# Nanobody variants against a bacterial WYL domain-containing protein

Target sequence: MADTYEIIANAIRNKQQIIATYDGHERELCPHSLGTKNGTLQCLFYQFGGYSSKGKIEPGSSNNWRCLSLSKLSNVKTRDGNWYTAYNHSRPNSCIDNVEIEVTS

Starting nanobody, numbered sequentially along the chain: DVQLVESGGGLVQPGGSLRLSCAASESDFDFMLLAWYRQGPGEQRELVAVIRYDGRTKYADSVKGRFTISRDNAKNMVYLLMSNLRPEDTAVYYCNRYKGTPWGQGTQVTVSS

Predicted structure:
């Protein structure tokens, strides 16, 4: 079976996009940091497309950071493309308390 | 809520073996990194072994080759098989998510002649 952790880890290393379903929404994501929060696997994503419970996504917004549990991701695929992040804000620091892989600048 | 309950401790002679068990009540168990820790008398709690969600393991140097961590995802169980026990292995053993909180009550292992 495809290993969700390794798919995301490779995407971080290669600055690839992630396409996945989370909370019933298809999301277009750029993974930034992968590790654990209190021992449970999580990833900090920048969402640049698709939908969330907050509605449609506006590119470049600092409101697009997503702290997602790996257990709730499905249909996880990588895709080559532009790498997206917030232009004017620092990344949130509360999603992951034990960083294992982090995107390089 | 995560609850992890340790059991299987006891008194054992040097050179003996013991298997510790840890029961979890979590639906997300398959995506957790799990670990055994121990704390001897007057010592700080130390990491003994880690098992990742994919089964890869890591051991403290002091127990490598003697202890085996394993998991059964169908039963939400983590085990620590301890072999060739030594007096310095005497401790309270704790099961937890790797670098997680809070701590359970632990299970006492005593190795004495």
């Amino acid at each position: 079976m495809a290993d969700t952790y390794e798919i995301i880890a490779n995407a971080i290393r290669n600055k690839q996009q992630i396409i996945a379903t989370y909370d019933g929404h298809e999301r277009e994501l750029c993974p930034h940091s992968l590790g654990t929060k209190n021992g449970t696997l999580q990833c900090l994503f920048y969402q640049f497309g698709g939908y969330s419970s907050k509605g449609k996504i506006e590119p470049g917004s600092s409101n697009n950071w997503r702290c997602l549990s790996l257990s709730k991701l499905s249909n996880v695929k990588t895709r080559d493309g532009n790498w997206y992040t917030a232009y004017n804000h620092s990344r949130p620091n509360s999603c992951i308390d034990n960083v294992e892989i982090e995107v390089t600048s | 809520d995560v609850q992890l309950v340790e059991s299987g401790g006891g008194l054992v002679q040097p050179g003996g073996s013991l298997r510790l068990s840890c029961a979890a009540s979590e639906s997300d168990f398959d995506f957790m990194l799990l670990a055994w820790y121990r704390q001897g008398p007057g010592e700080q709690r130390e990491l003994v072994a880690v098992i990742r969600y994919d089964g890869r393991t890591k051991y403290a140097d002091s127990v490598k080759g003697r202890f085996t961590i394993s998991r059964d995802n169908a039963k939400n169980m983590v085990y620590l098989l301890m072999s060739n026990l030594r007096p310095e292995d005497t401790a309270v053993y704790y099961c937890n998510r790797y670098k997680g909180t809070p701590w359970g009550q632990g299970t006492q292992v005593t190795v004495s002649s």

All structures and changes in binding here came from computation, not from measurement.

## 1. F31T + K99Q

In CDR1, Phe31 lay against target Leu70 and Ser71 and made a backbone hydrogen bond with Leu41. In CDR3, Lys99 hydrogen-bonded to target Asn98. The predictions flagged this variant as probably looser than its parent, the starting design. No reliable pose emerged. Losing the ring's packing surface may have mattered, but the two edits could not be separated.

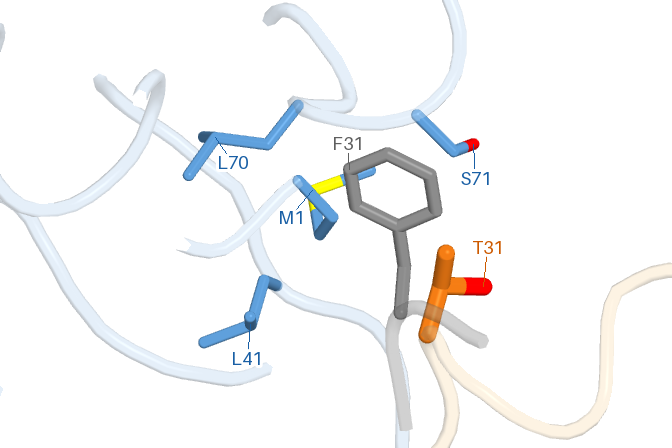
F31T near target Leu41, Leu70 and Ser71, with the old side chain gray, the new one orange and target residues blue. Dashes in these pictures mark polar contacts in a single prediction; the discussion ignores those that don't recur across predictions.

## 2. D30E + F31Y

Asp30 in CDR1 had no steady target contact, while Phe31 rested on target Leu70 and Ser71. The variant was predicted to associate more readily and became the parent. Tyr31 kept the old contacts, and both new residues reached target Met1. Slightly longer side chains plausibly extended the interface without sacrificing the ring.

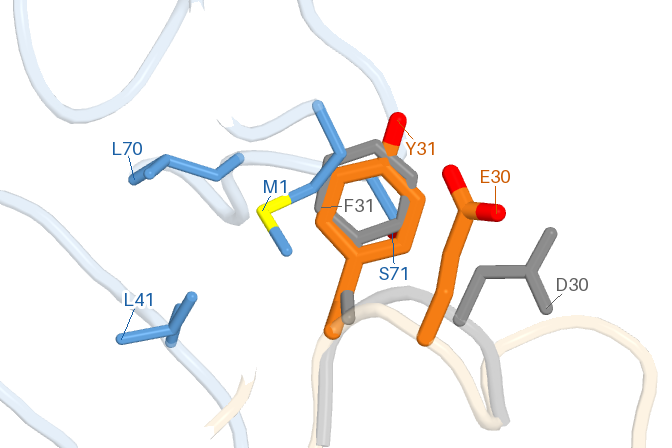
D30E + F31Y beside target Met1, Leu41, Leu70 and Ser71.

## 3. Y53H

Tyr53 in CDR2 packed against target Ala2, Tyr5 and Leu41. With histidine, the binder was expected to bind far more avidly, and the edit was carried forward. His53 kept Tyr5 and Leu41 and hydrogen-bonded to target Asp3, while binder Arg56 gained a salt bridge with target Glu6. The smaller, polar ring may have seated CDR2 better, outweighing the lost Met1 contacts and binder Asp54's new proximity to the like-charged Asp3 and Glu6.

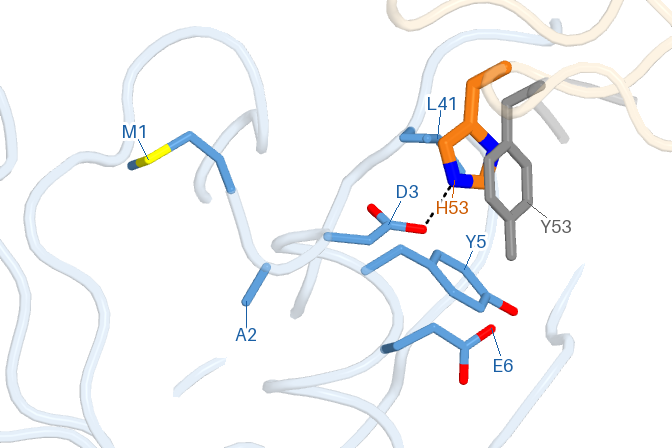
Y53H among target Ala2, Asp3, Tyr5, Glu6 and Leu41.

## 4. Y31L + L33S

Tyr31 covered target Leu70 and Ser71. Leu33, also in CDR1, touched target Thr36 and made a backbone hydrogen bond with Gly39. The variant was modelled as a much poorer binder than the parent, with no dependable pose. Both edits removed bulk that probably supported the neighboring backbone bonds.

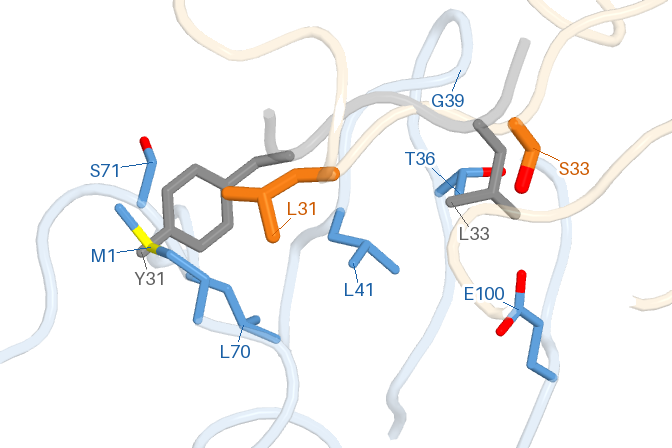
Y31L + L33S with target Thr36, Gly39, Leu41, Leu70 and Ser71.

## 5. H53L

His53 hydrogen-bonded to target Asp3 and packed against Tyr5 and Leu41. The computed expectation was that leucine greatly weakened binding, and its pose was uncertain. Hydrophobicity alone seemed insufficient where histidine and tyrosine had each offered a flat ring with a polar group.

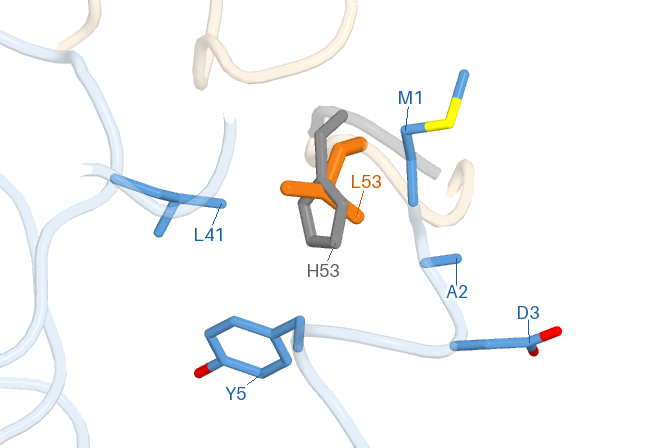
H53L near target Asp3, Tyr5 and Leu41.

## 6. G100N

Gly100 in CDR3 only grazed target Asn38. For predicted binding, the edit was harmful. Binder Asn100 packed against Asn38 and Arg97 gained a hydrogen bond to target Thr40, but binder Thr101 lost its backbone bond to Asn38. Replacing the flexible glycine may have strained the loop, though the contacts did not clearly explain the decline.

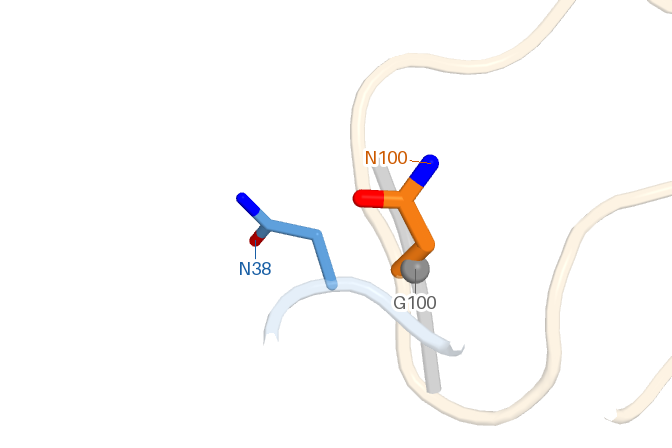
G100N beside target Asn38.

## 7. H53S

The parent's His53 ring lay on target Tyr5 and Leu41 and bonded to Asp3. Serine was flagged as probably far looser, and the variant could not be placed with confidence. Although able to hydrogen-bond, serine was probably too small to replace the ring's reach and packing.

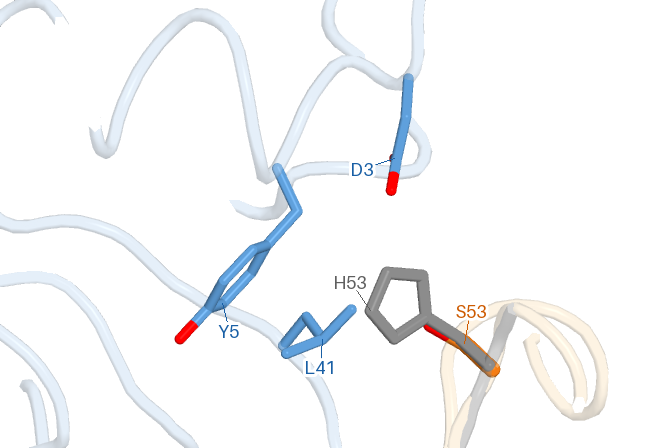
H53S overlaid on the parent's pose, near target Asp3, Tyr5 and Leu41.

## 8. L33E

Leu33 rested on target Thr36, with its backbone bonded to Gly39. The variant was predicted to associate much less readily and gave no trustworthy pose. Glutamate likely suffered from bringing a negative charge close to the target's greasy Leu41 and acidic Glu100.

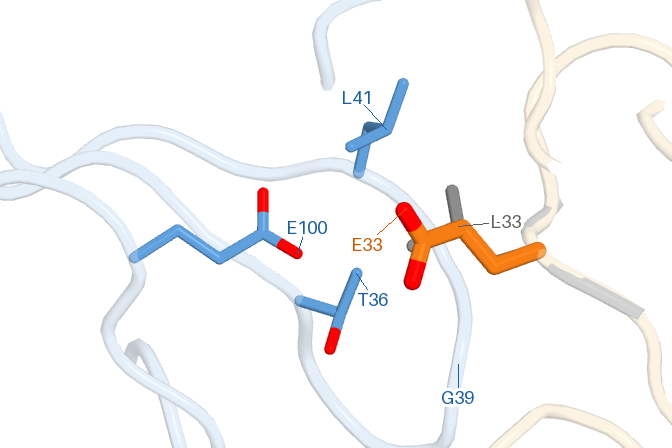
L33E overlaid on the parent's pose, near target Thr36, Gly39, Leu41 and Glu100.

## 9. Y31S + L33R + R56L + K99I

Tyr31 and Leu33 held CDR1 against the target, Arg56 in CDR2 paired with target Glu6, and Lys99 bonded to target Asn98. This binder was expected to bind far less avidly than the parent, and its placement was unresolved. With contacts in all three loops altered, no single edit could be blamed.

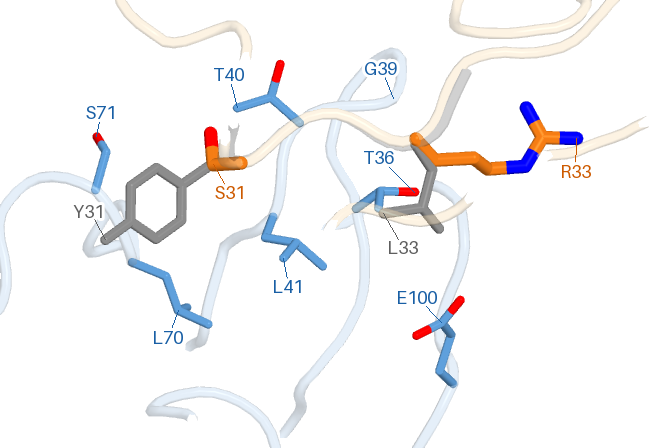
Y31S + L33R overlaid on the parent's pose, near target Thr36, Leu41, Leu70 and Glu100.

## 10. D28S + Y31T + H53I + R97Y

Asp28 in CDR1 hydrogen-bonded to target Ser71, and Tyr31 and His53 both contacted target Leu41. Arg97 in CDR3 bonded to the backbone of target Asn38. The variant was likely a much poorer binder, according to the prediction, and lacked a credible pose. Removing two rings and several hydrogen-bonding groups probably left too little to anchor it.

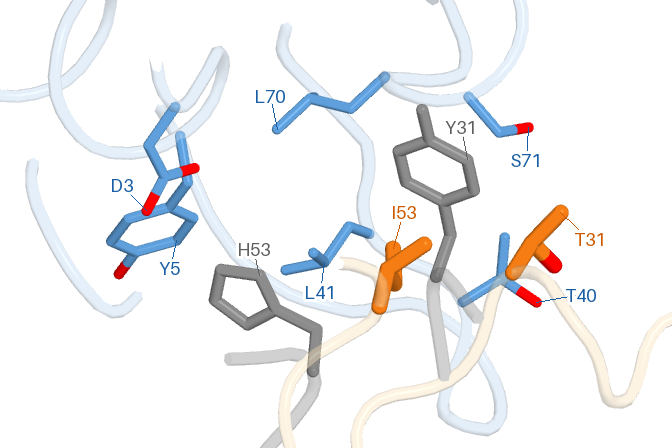
Y31T + H53I with target Asp3, Tyr5, Leu41, Leu70 and Ser71.

## 11. Y31E

Tyr31 packed on target Leu70 and Ser71 beside its backbone bond to Leu41. The modelling suggested that glutamate sharply weakened binding, leaving the pose in doubt. This lone edit implicated the side chain at 31, where a flexible, charged group was presumably a poor substitute for a ring against leucine.

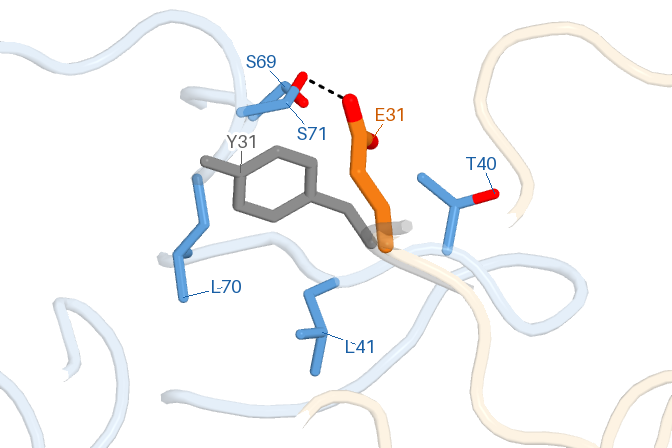
Y31E near target Leu41, Leu70 and Ser71.

## 12. Y31L + L33S + R97P + Y98K

Tyr31 and Leu33 made backbone bonds to target Leu41 and Gly39. In CDR3, Arg97 engaged target Asn38, and Tyr98 brushed target Gly39 and Asn98. Together the edits were very harmful to predicted binding, with no settled pose. The CDR1 pair had already fared badly in variant 4, so little could be inferred about the other two.

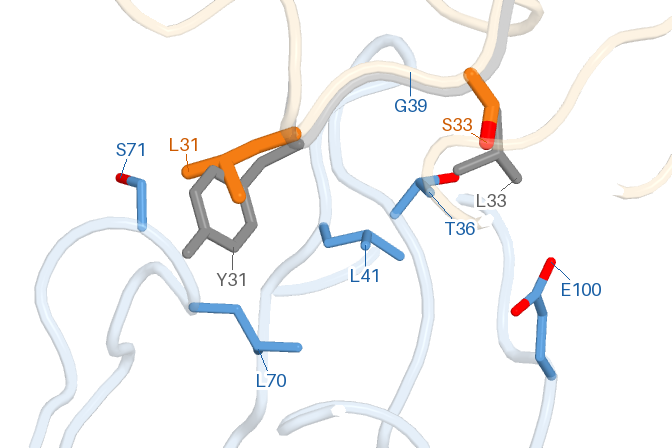
Y31L + L33S overlaid on the parent's pose, near target Thr36, Gly39, Leu41 and Leu70.

## 13. R52T + G100A

Arg52 in CDR2 formed a salt bridge with target Glu100, and binder Gly100 skimmed target Asn38. The prediction marked the variant as probably much looser than the parent. Thr52 hardly reached Glu100, and the His53 and Arg56 links to target Asp3 and Glu6 disappeared. CDR3 gained contacts, including Ala100 against Asn38, but these apparently did not offset the CDR2 losses.

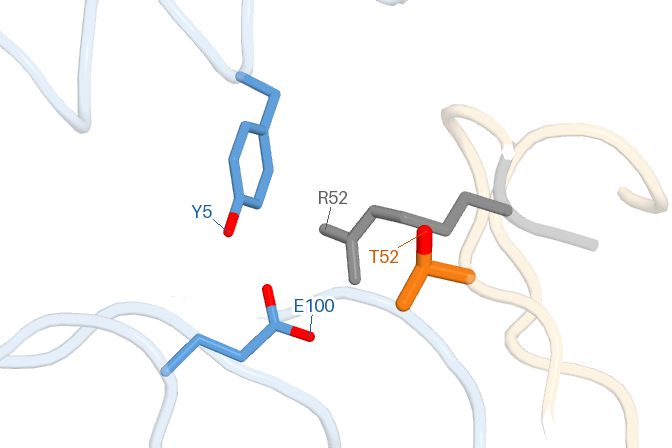
R52T near target Tyr5 and Glu100.

## 14. R52I + R97S

Arg52 paired with target Glu100, while Arg97 lay along target Asn38 and Gly39. The variant was computed to associate far less readily, and no convincing pose was found. Neither shorter, uncharged replacement was likely to reproduce an arginine's contacts, but their separate costs were unknown.

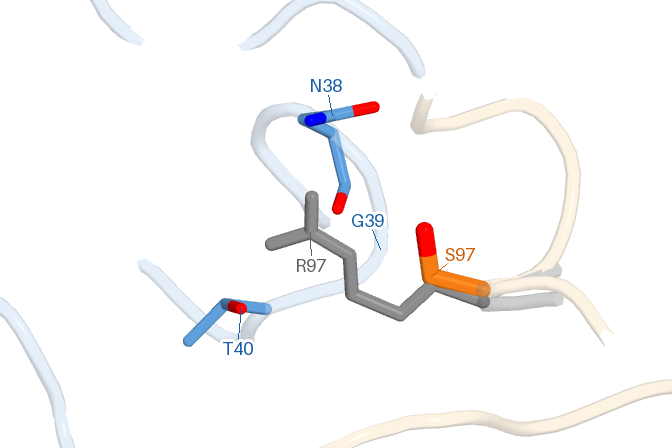
R97S overlaid on the parent's pose, near target Asn38, Gly39 and Thr40.

## 15. D28N + Y31D + R52L + Y98G

Asp28 and Tyr31 both contacted target Ser71, Arg52 paired with target Glu100, and Tyr98 lightly touched target Gly39 and Asn98. The binder was expected to bind much less avidly, and its pose was unreliable. An acid at 31 echoed variant 11, although the other edits could also have contributed.

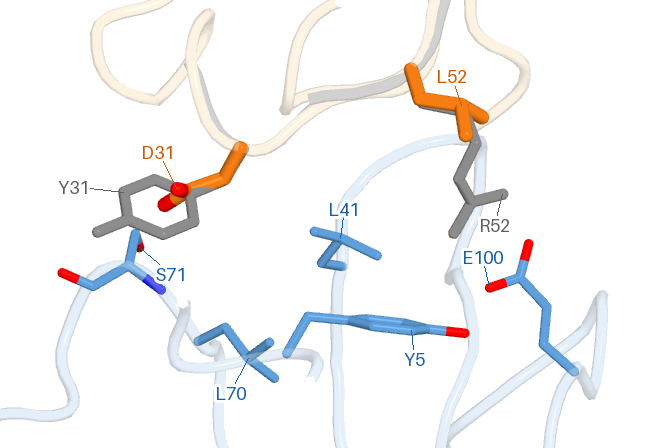
Y31D + R52L with target Tyr5, Leu41, Leu70, Ser71 and Glu100.

## 16. R52K

Arg52 supplied the positive partner for target Glu100. Lysine was predicted to make a far poorer binder than the parent. The salt bridge survived, but His53 lost its bond to target Asp3, and binder Asp54 no longer sat near that residue. Charge alone seemed insufficient, and arginine's broader tip may have helped position CDR2 in this parent.

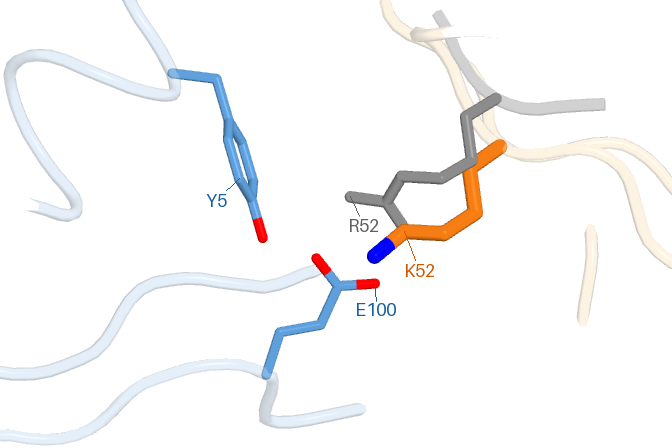
R52K near target Tyr5 and Glu100.

## 17. Y31F + L33Y + R52T + D54N

Tyr31 lay on target Leu70 and Ser71, and Leu33 on Thr36. Arg52 paired with target Glu100, while Asp54 in CDR2 sat near the acidic target Asp3 and Glu6. The models suggested that binding was essentially unchanged, and the parent was kept.

Phe31 preserved the packing, and Asn54 removed the like-charge pairing. Thr52 made no steady contact, but Tyr33 spread across target Thr36, Leu41 and Glu100, hydrogen-bonding to the last. That ring may have compensated for the missing arginine, though binder Arg56 and Lys99 lost their bonds to target Glu6 and Asn98.

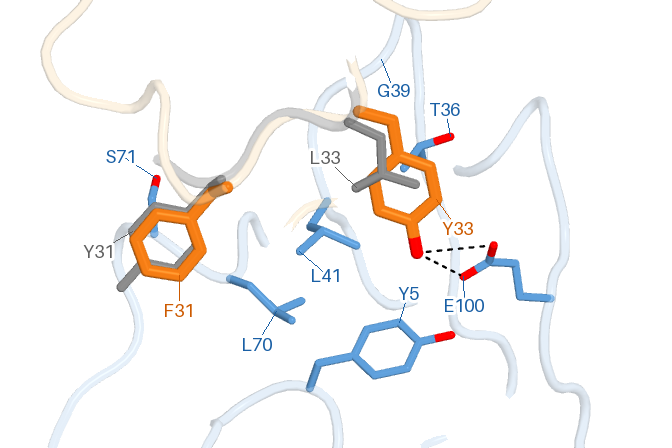
Y31F + L33Y with target Thr36, Leu41, Leu70, Ser71 and Glu100.

## 18. M32T + L33F + R52T + G100N

In CDR1, Met32 packed against target Thr40 and Leu33 against Thr36. Arg52 paired with target Glu100, and binder Gly100 just met target Asn38. For predicted binding, the combination was beneficial, and all four edits were kept.

Phe33 covered target Thr36, Leu41 and Glu100, and binder Asn100 packed against Asn38. Thr32 made only light contact and Thr52 none that persisted, but Arg56 took over the Glu100 salt bridge. Binder Tyr31 and His53 reached target Met1, while hydrogen bonds to target Ser71 and Asp3 were lost. No edit was isolated as the cause, though a ring at 33 again appeared to make Arg52 dispensable. G100N had been unfavorable alone, so it either depended on its partners or was outweighed by them.

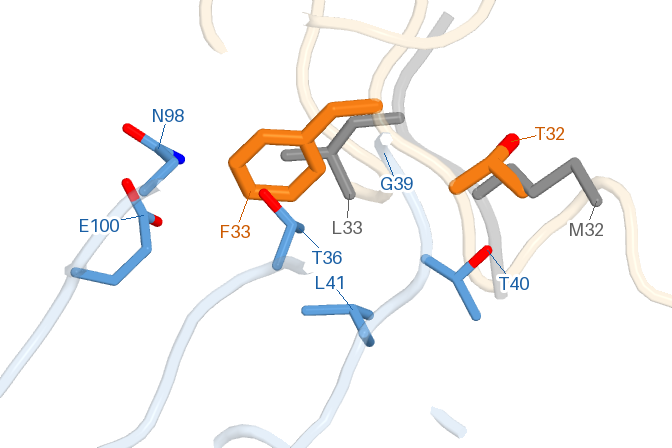
M32T + L33F with target Thr36, Gly39, Thr40, Leu41 and Glu100.

## Final design and what the target favored

Variant 18 was the best overall, with a confidently modelled interface and far better predicted binding than the start. It carried D30E + F31Y + M32T + L33F + R52T + Y53H + G100N.

Final sequence: DVQLVESGGGLVQPGGSLRLSCAASESDFEYTFLAWYRQGPGEQRELVAVITHDGRTKYADSVKGRFTISRDNAKNMVYLLMSNLRPEDTAVYYCNRYKNTPWGQGTQVTVSS

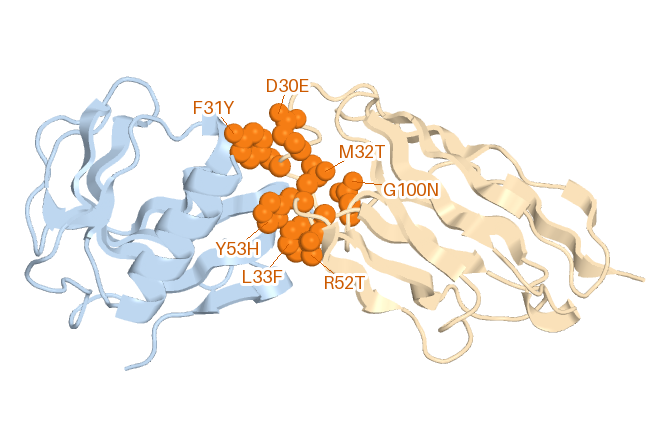
The final complex, with the target pale blue, the binder pale orange and side chains that differ from the start as orange spheres.

The predictions favored three binder rings around target Leu41. These were tyrosine or phenylalanine at 31 against Leu70 and Ser71, phenylalanine at 33 across Thr36 and Glu100, and histidine at 53 against Tyr5. Backbone hydrogen bonds from 31 and 33 to target Leu41 and Gly39 accompanied this packing.

Around that core, the favored design used Arg56 to pair with target Glu100, Arg97 to bond with target Asn38 and Thr40, and Lys99 to reach target Asp97 and Asn98. None of these three was tested alone.

The predictions argued against nonaromatic residues at 31 or 53, and against small or charged ones at 33, though several appeared only in combinations. They also disfavored replacing Arg52, even with lysine, unless an aromatic residue occupied position 33.